# One nanobody and a crystallin-like domain, edit by edit

The target is the Streptomyces killer toxin-like beta/gamma crystallin domain-containing protein from Streptomyces.

Target sequence: MNRSLKRVLVTAAATGALTAALPLSTAMAINQTGCGDRTDLVKITYNNGSSSVCFANAGAVNVSYSGVIRVTSGNNRLRFVSNGQTYSMEKWASKRIIDGTPHTITRLRIL

Starting nanobody: EVQLQASGGGLVQAGGSLRLSCAASRSLSSFYAMGWYRQAPGKQRELVASISSSGRTNYPDSVKGRFAISRDNAENTVYLQMNSLKPEDTAVYYCNTLDRRGNDFWGQGTQVTVSS

Structure prediction before any mutation:
Amino acid sequence: MNRSLKRVLVTAAATGALTAALPLSTAMAINQTGCGDRTDLVKITYNNGSSSVCFANAGAVNVSYSGVIRVTSGNNRLRFVSNGQTYSMEKWASKRIIDGTPHTITRLRIL
Amino acid sequence: EVQLQASGGGLVQAGGSLRLSCAASRSLSSFYAMGWYRQAPGKQRELVASISSSGRTNYPDSVKGRFAISRDNAENTVYLQMNSLKPEDTAVYYCNTLDRRGNDFWGQGTQVTVSS
């Protein structure tokens, strides 16, 4: 049976909640992605160097990465929270996170 | 330990060209990223070019179209071709590598001076 609750999102014209209200569906949101060989993404190197994760697109996300040793910004301006402090980075920057205390990043915002 | 030996700096007139070289003591395939940074007096060090192990390149807008990074895996050497040089490009240039565990390595700088 067709799920009519999708109809609750019916748009005014072409009508499907899908079309007029969803210019947001055409915009990218911050997303976690594999790093591959990309150096233009936000990259967090963590778990004392043995793990990494990358992010793309503007937006904010709550995260939990421990043992962070480096954040690279790639083609992004960003802010992140590490051990309760907010850090800002310009594009094409690299910040080593080694101050004698283990760091956990809990929030990331790509501007 | 990684050693990086940068060379090729010098004095050049505006509009001219220089090519910098950076010889690495380790296979270039062991790095996640290789690149060139520059620092002018009183300014922050800034990236001017990067190249990945697969050859993907990145440039900030200030040098895009004028600078080209390349590598020679057989010689473990990274190059920076700098064209259409401007006085604003005057800086000490450093080569840098970053491994997959988040460790970075730096060469000593080489001075580039662009006279007007």

The structures and the effects on binding described here all come from computation; they are plausible guesses by a prediction model, and nothing was measured.

## Arg101Met

In the Arg101Met variant, recognition of the target was predicted to be poorer, so the starting design remained the template. Residues are numbered sequentially along each chain. Arg101 sits in the binder's CDR3, where its side chain hydrogen-bonded to the backbone of target Asn48 and lay against Gly49 and Ser50. Met101 kept only the contact with Gly49. Methionine cannot replace arginine's hydrogen bond, which probably explains the drop.

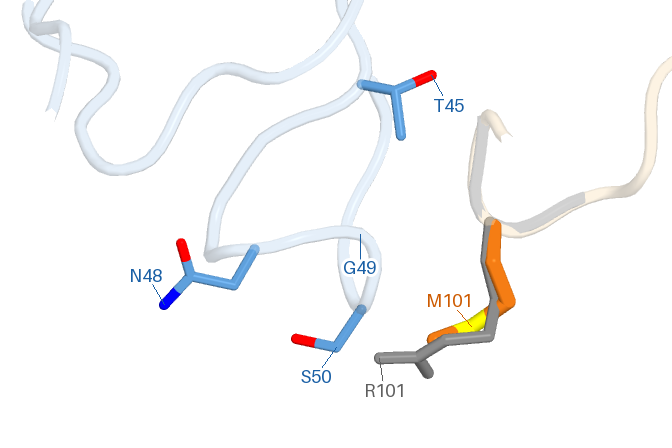
Arg101Met near target residues Thr45, Asn48, Gly49 and Ser50, with the old side chain in gray, the new one in orange and the target in blue. These views use one predicted model apiece and draw its polar contacts as dashes; only those that persist from model to model count as bonds in the text.

## Ser52Lys

Ser52Lys was predicted to weaken binding, and by a wide margin; the template did not change. Ser52, in CDR2, hydrogen-bonded to target Asp37 and touched it closely. With lysine there, the model could not settle on a trustworthy placement for the complex, so no new contacts can be read. A positive charge might seem welcome beside an aspartate, but the much longer side chain may not fit where serine did.

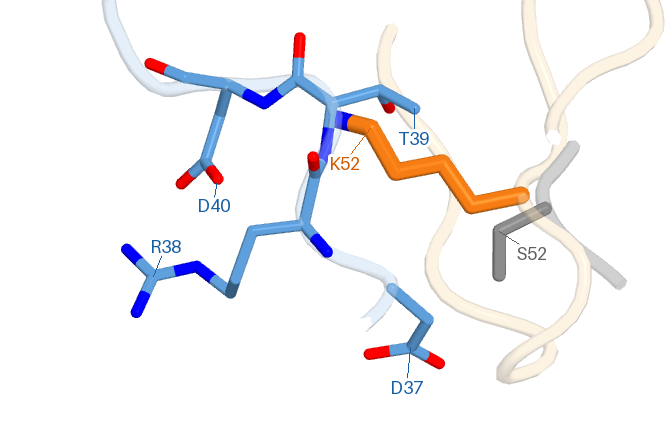
Ser52Lys, laid onto the earlier design's pose, near target residues Asp37, Arg38, Thr39 and Asp40.

## Gly102Ser

Here's my read on Gly102Ser: probably a loss in affinity, going by the prediction, and the template stood. Gly102, in CDR3, used its backbone to hydrogen-bond with target Arg70. Ser102 kept that bond, added one from its side chain and also touched Thr45, while the binder's Tyr32 gained a hydrogen bond to target Lys43. Elsewhere, though, Arg101 lost its hydrogen bond to Asn48 and its contact with Gly49, and Asp104 lost its close packing on Arg70. The local gains perhaps cost more among the neighbors than they returned.

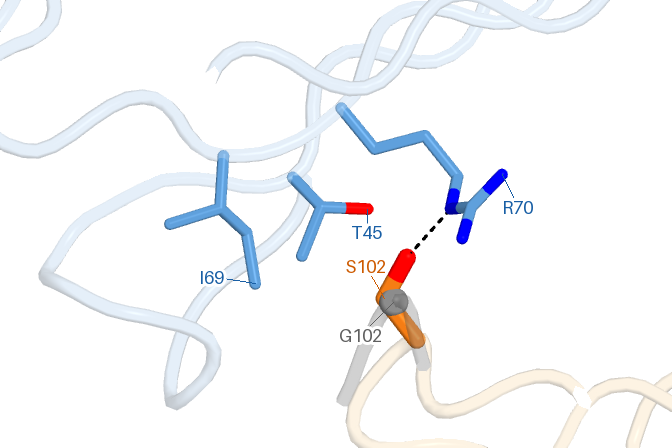
Gly102Ser near target residues Thr45, Ile69 and Arg70.

## Ser52Asn

In the Ser52Asn variant, the binder's hold on the target was modelled as weaker, so the edit was not kept. This CDR2 position still touched Asp37, but the hydrogen bond now went to that residue's backbone. Asparagine is polar like serine, only larger. Its extra size may be what upset a snug arrangement, though the change in contacts is small and doesn't settle the matter.

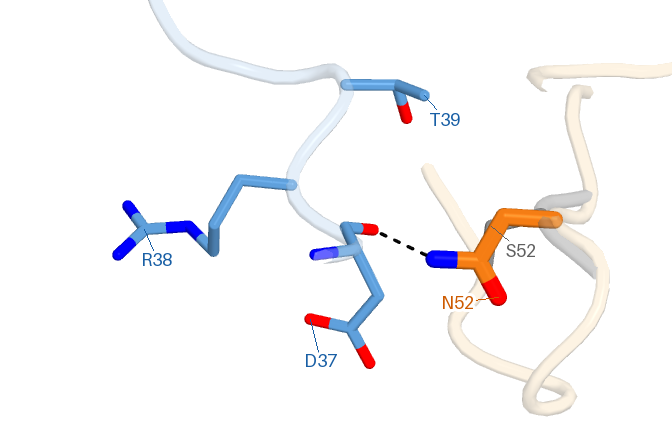
Ser52Asn near target residues Asp37, Arg38 and Thr39.

## Ser50Asn

Were the binder to take on Ser50Asn, the predicted result would be an improvement in binding, and this variant became the new template. Ser50, in CDR2, had only a marginal contact with target Thr39. Asn50 made a hydrogen bond to it. The longer side chain likely engages a threonine that serine could hardly reach.

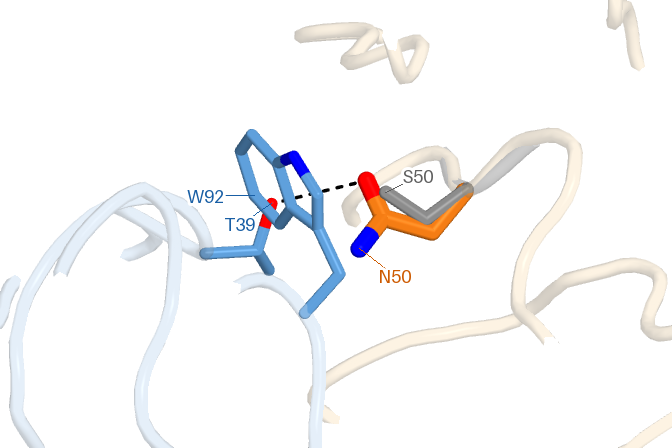
Ser50Asn near target residues Thr39 and Trp92.

## Arg56Val

In the Arg56Val variant, recognition of the target was predicted to be poorer, and the template, now carrying Asn50, was retained. In that template the CDR2 residue Arg56 formed a salt bridge with target Asp37 and lay against Arg38, despite the like charge. Val56 had just a faint contact with Asp37. Valine has no charge to offer an aspartate, so losing the salt bridge is the likely cause.

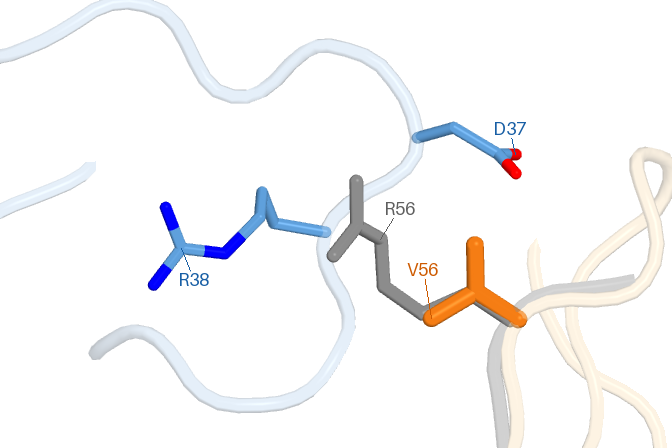
Arg56Val near target residues Asp37 and Arg38.

## Ser52Tyr

Ser52Tyr was predicted to weaken binding severely, and the template was left alone. Ser52 was again hydrogen-bonded to and in contact with Asp37 from its place in CDR2. As with lysine, the model gave no placement of the tyrosine variant that could be relied on, so its contacts are unknown. Tyrosine is far bulkier than serine, and crowding is a reasonable suspicion.

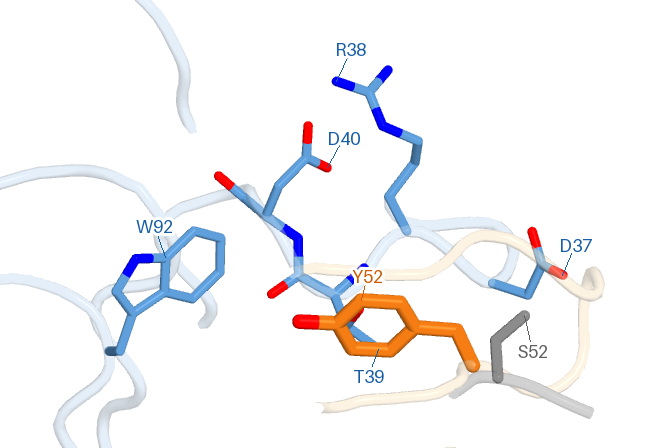
Ser52Tyr, laid onto the earlier design's pose, near target residues Asp37, Arg38, Thr39, Asp40 and Trp92.

## Asn58Tyr

Here's my read on Asn58Tyr: probably a loss in affinity, as modelled, so the template carried on without it. Asn58, late in CDR2, hydrogen-bonded to target Thr39 and packed against Trp92. Tyr58 stayed on Trp92 and turned to Asp40, with a hydrogen bond there. Binder residues Tyr37 and Asn50 also picked up contacts with Trp92. Against that, Ser52 lost both its hydrogen bond to and its contact with Asp37, and Arg101 moved off Ser50. The larger ring seems to have bought its new contacts by disturbing older ones.

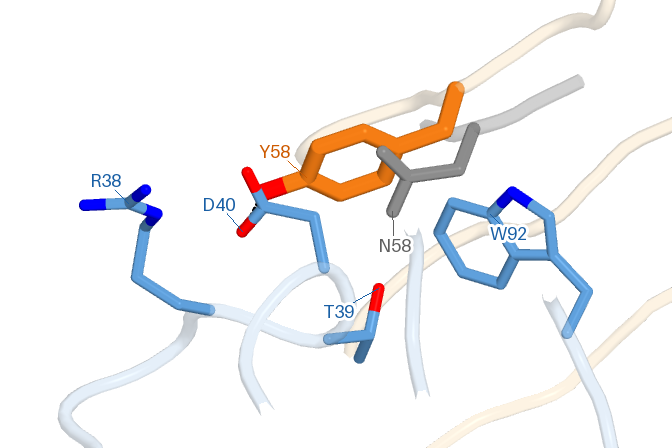
Asn58Tyr near target residues Arg38, Thr39, Asp40 and Trp92.

## Asn58Met

In the Asn58Met variant, the binder's hold on the target was modelled as much weaker, and the edit was dropped. Met58 rested on Asp40 and Trp92 but lost asparagine's hydrogen bond to Thr39. Contacts from binder residues Arg56, Leu98 and Arg101 to target Arg38, Arg70 and Ser50 went as well. Methionine can lie against a tryptophan, but it offers nothing polar to the threonine or the aspartate.

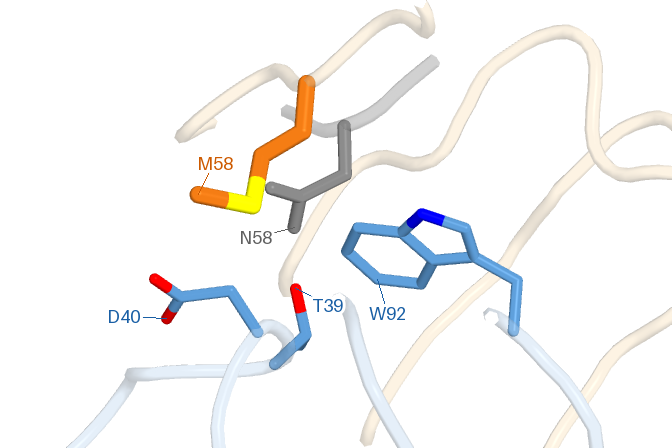
Asn58Met near target residues Thr39, Asp40 and Trp92.

## Gly102Asp

Were the binder to take on Gly102Asp, the predicted result would be a large loss of binding; the template held its place. Asp102 formed a salt bridge with target Lys43 and a hydrogen bond to Thr45, but the backbone hydrogen bond from this CDR3 position to Arg70 vanished. Tyr32 exchanged its packing on Lys43 for a hydrogen bond, while Leu98 and Arg101 lost contacts with Arg70 and Gly49. As with serine, adding a side chain to this glycine came with losses nearby, which the new charge pairing apparently didn't repay.

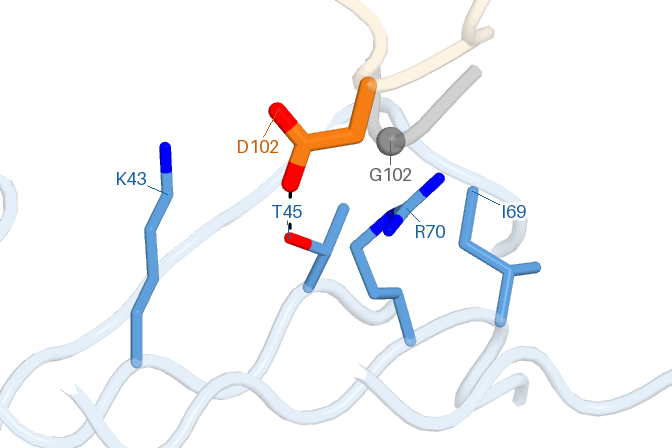
Gly102Asp near target residues Lys43, Thr45, Ile69 and Arg70.

## Tyr32Ser

In the Tyr32Ser variant, recognition of the target was predicted to be far poorer, so Tyr32 stayed in the template. This CDR1 tyrosine hydrogen-bonded to the backbone of target Arg38 and packed on Thr39 and Lys43. Ser32 only grazed the last two, and Arg101 lost its contact with Ser50. Serine is probably too small to cover the ground a tyrosine does.

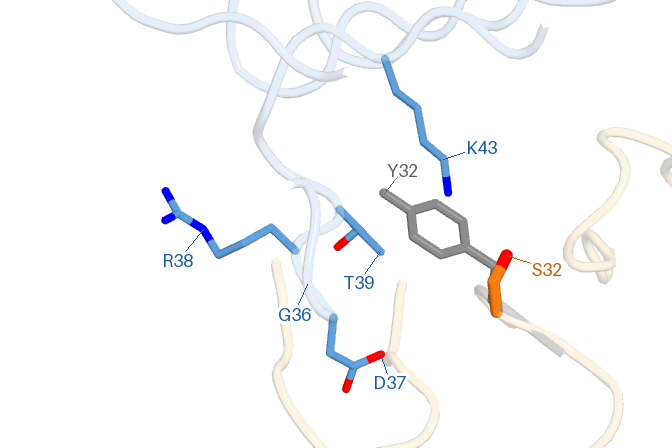
Tyr32Ser near target residues Gly36, Asp37, Arg38, Thr39 and Lys43.

## Leu98Val

Leu98Val was predicted to weaken binding strongly, and the template went on unchanged. Leu98, in CDR3, packed on target Arg70. Val98 had no lasting contact with the target, and Arg101 let go of Ser50 too. Both side chains are greasy, so the shorter reach of valine is the likelier problem.

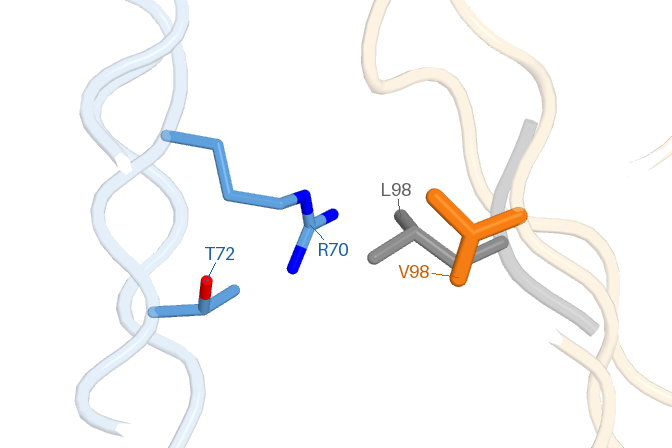
Leu98Val near target residues Arg70 and Thr72.

## Ser29Leu

Here's my read on Ser29Leu: probably a substantial loss in affinity, according to the model, and the edit was set aside. Position 29, in CDR1, had no lasting contact with the target before or after. The one recorded change was distant: Leu98 lost its packing on Arg70. That may contribute, but the contacts don't show how residue 29 would cause it.

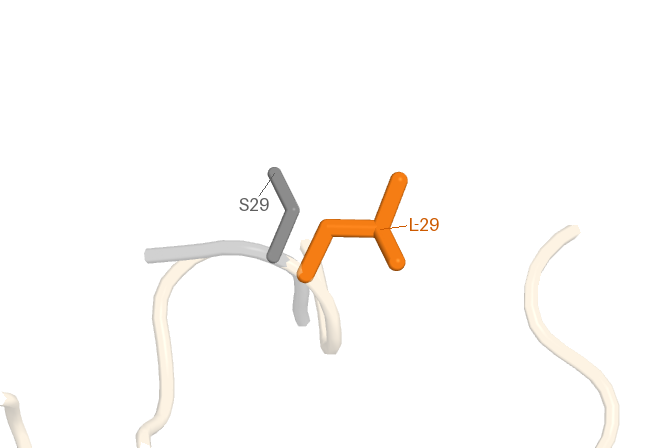
Ser29Leu, with no target residue close enough to be drawn.

## Asn50Val

In the Asn50Val variant, the binder's hold on the target was modelled as stronger, and Val50 entered the template in place of Asn50. The hydrogen bond from this CDR2 position to Thr39 disappeared, replaced by direct packing on the same threonine. Valine can rest against threonine's methyl group, and that contact may suit this spot better than a polar one.

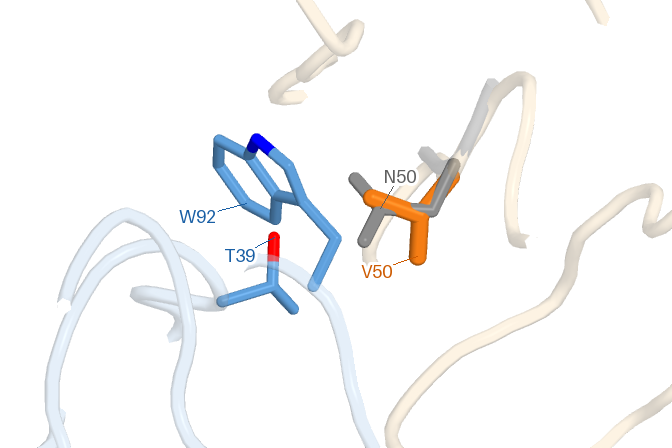
Asn50Val near target residues Thr39 and Trp92.

## Asn58Gln

Were the binder to take on Asn58Gln, the predicted result would be a loss of binding, so the template kept Asn58. Gln58 lay against Asp40 and Trp92 but no longer hydrogen-bonded to Thr39. Glutamine carries the same polar group as asparagine on a longer chain, which suggests that length matters here as well as polarity.

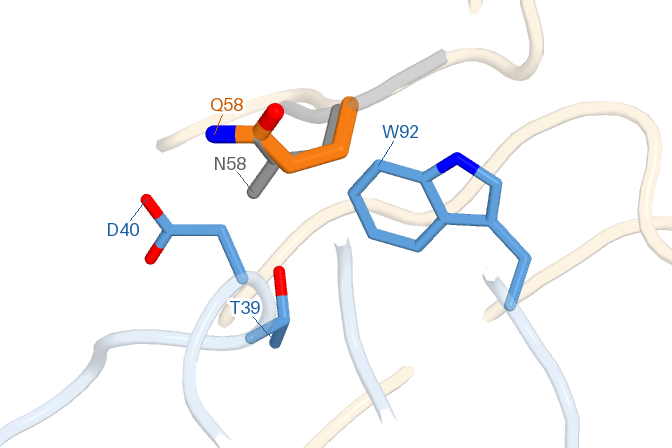
Asn58Gln near target residues Thr39, Asp40 and Trp92.

## Tyr32Thr

In the Tyr32Thr variant, recognition of the target was predicted to be far poorer, and the template was not altered. Tyr32's hydrogen bond to the Arg38 backbone and its packing on Thr39 and Lys43 all went, leaving Thr32 without a steady contact. Like serine, threonine is small and lacks the aromatic ring.

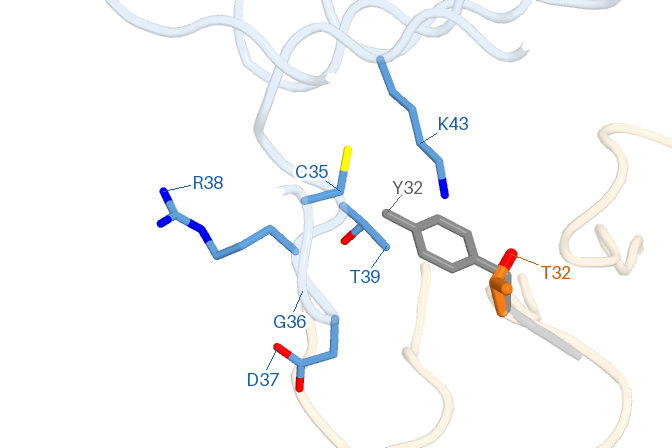
Tyr32Thr near target residues Cys35, Gly36, Asp37, Arg38, Thr39 and Lys43.

## Tyr32Gln

Tyr32Gln was predicted to weaken binding, so Tyr32 was retained. Gln32 made a hydrogen bond to target Lys43 but lost the one to Arg38 and the packing on Thr39 and Lys43. One polar contact probably can't stand in for tyrosine's combination of ring and hydroxyl.

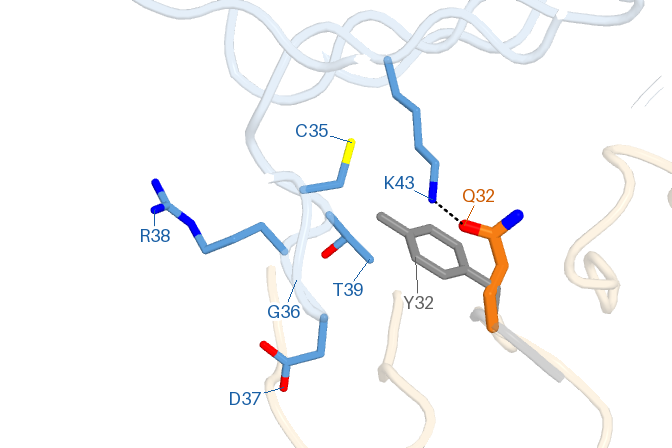
Tyr32Gln near target residues Cys35, Gly36, Asp37, Arg38, Thr39 and Lys43.

## The design that came out ahead

The best design overall is the starting nanobody with a single net change, Ser50Val, reached by way of asparagine. It is predicted to bind better than the start, with a confidently modelled interface.

Final nanobody: EVQLQASGGGLVQAGGSLRLSCAASRSLSSFYAMGWYRQAPGKQRELVAVISSSGRTNYPDSVKGRFAISRDNAENTVYLQMNSLKPEDTAVYYCNTLDRRGNDFWGQGTQVTVSS

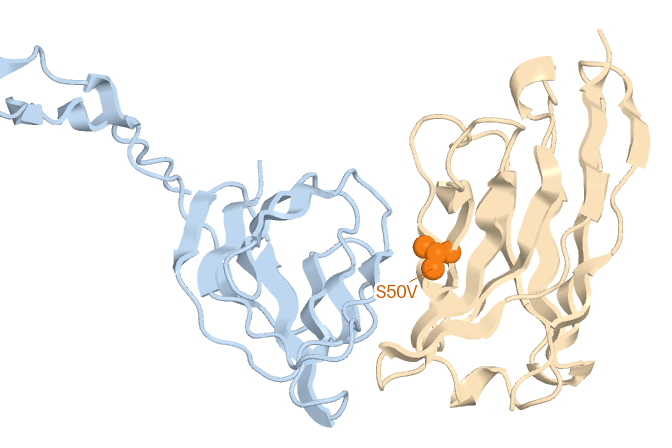
The whole final complex, with the target in pale blue, the binder in pale orange and the side chain that differs from the start as orange spheres.

## What this target wants from a binder

The predictions favor a CDR2 that fits closely around Asp37, Thr39 and Trp92. Position 50 does best with a side chain that engages Thr39: asparagine improved on serine, and valine on asparagine. Position 52 should stay a small serine near Asp37, since asparagine, lysine and tyrosine all scored as losses. Position 56 favors arginine, whose charge complements Asp37. Position 58 favors asparagine, the only residue tried there that hydrogen-bonded to Thr39 while packing on Trp92.

In CDR1, position 32 calls for tyrosine, which combines aromatic bulk with a hydrogen bond to Arg38; none of its smaller or non-aromatic replacements held up. In CDR3, leucine at 98 reaches Arg70, arginine at 101 hydrogen-bonds at Asn48, and glycine at 102 leaves room for a backbone hydrogen bond to Arg70. Ser54 and Asp104, which contact Asp37 and Arg70, look useful in the model but were never varied.

What to avoid, then, is bulk at position 52, any side chain at 102, and trimming at 32 or 98. New contacts also deserve some suspicion: tyrosine at 58 and aspartate at 102 both gained them and still came out behind. The reasons remain inferences, and the poor showing of Ser29Leu is a reminder that contacts don't explain everything.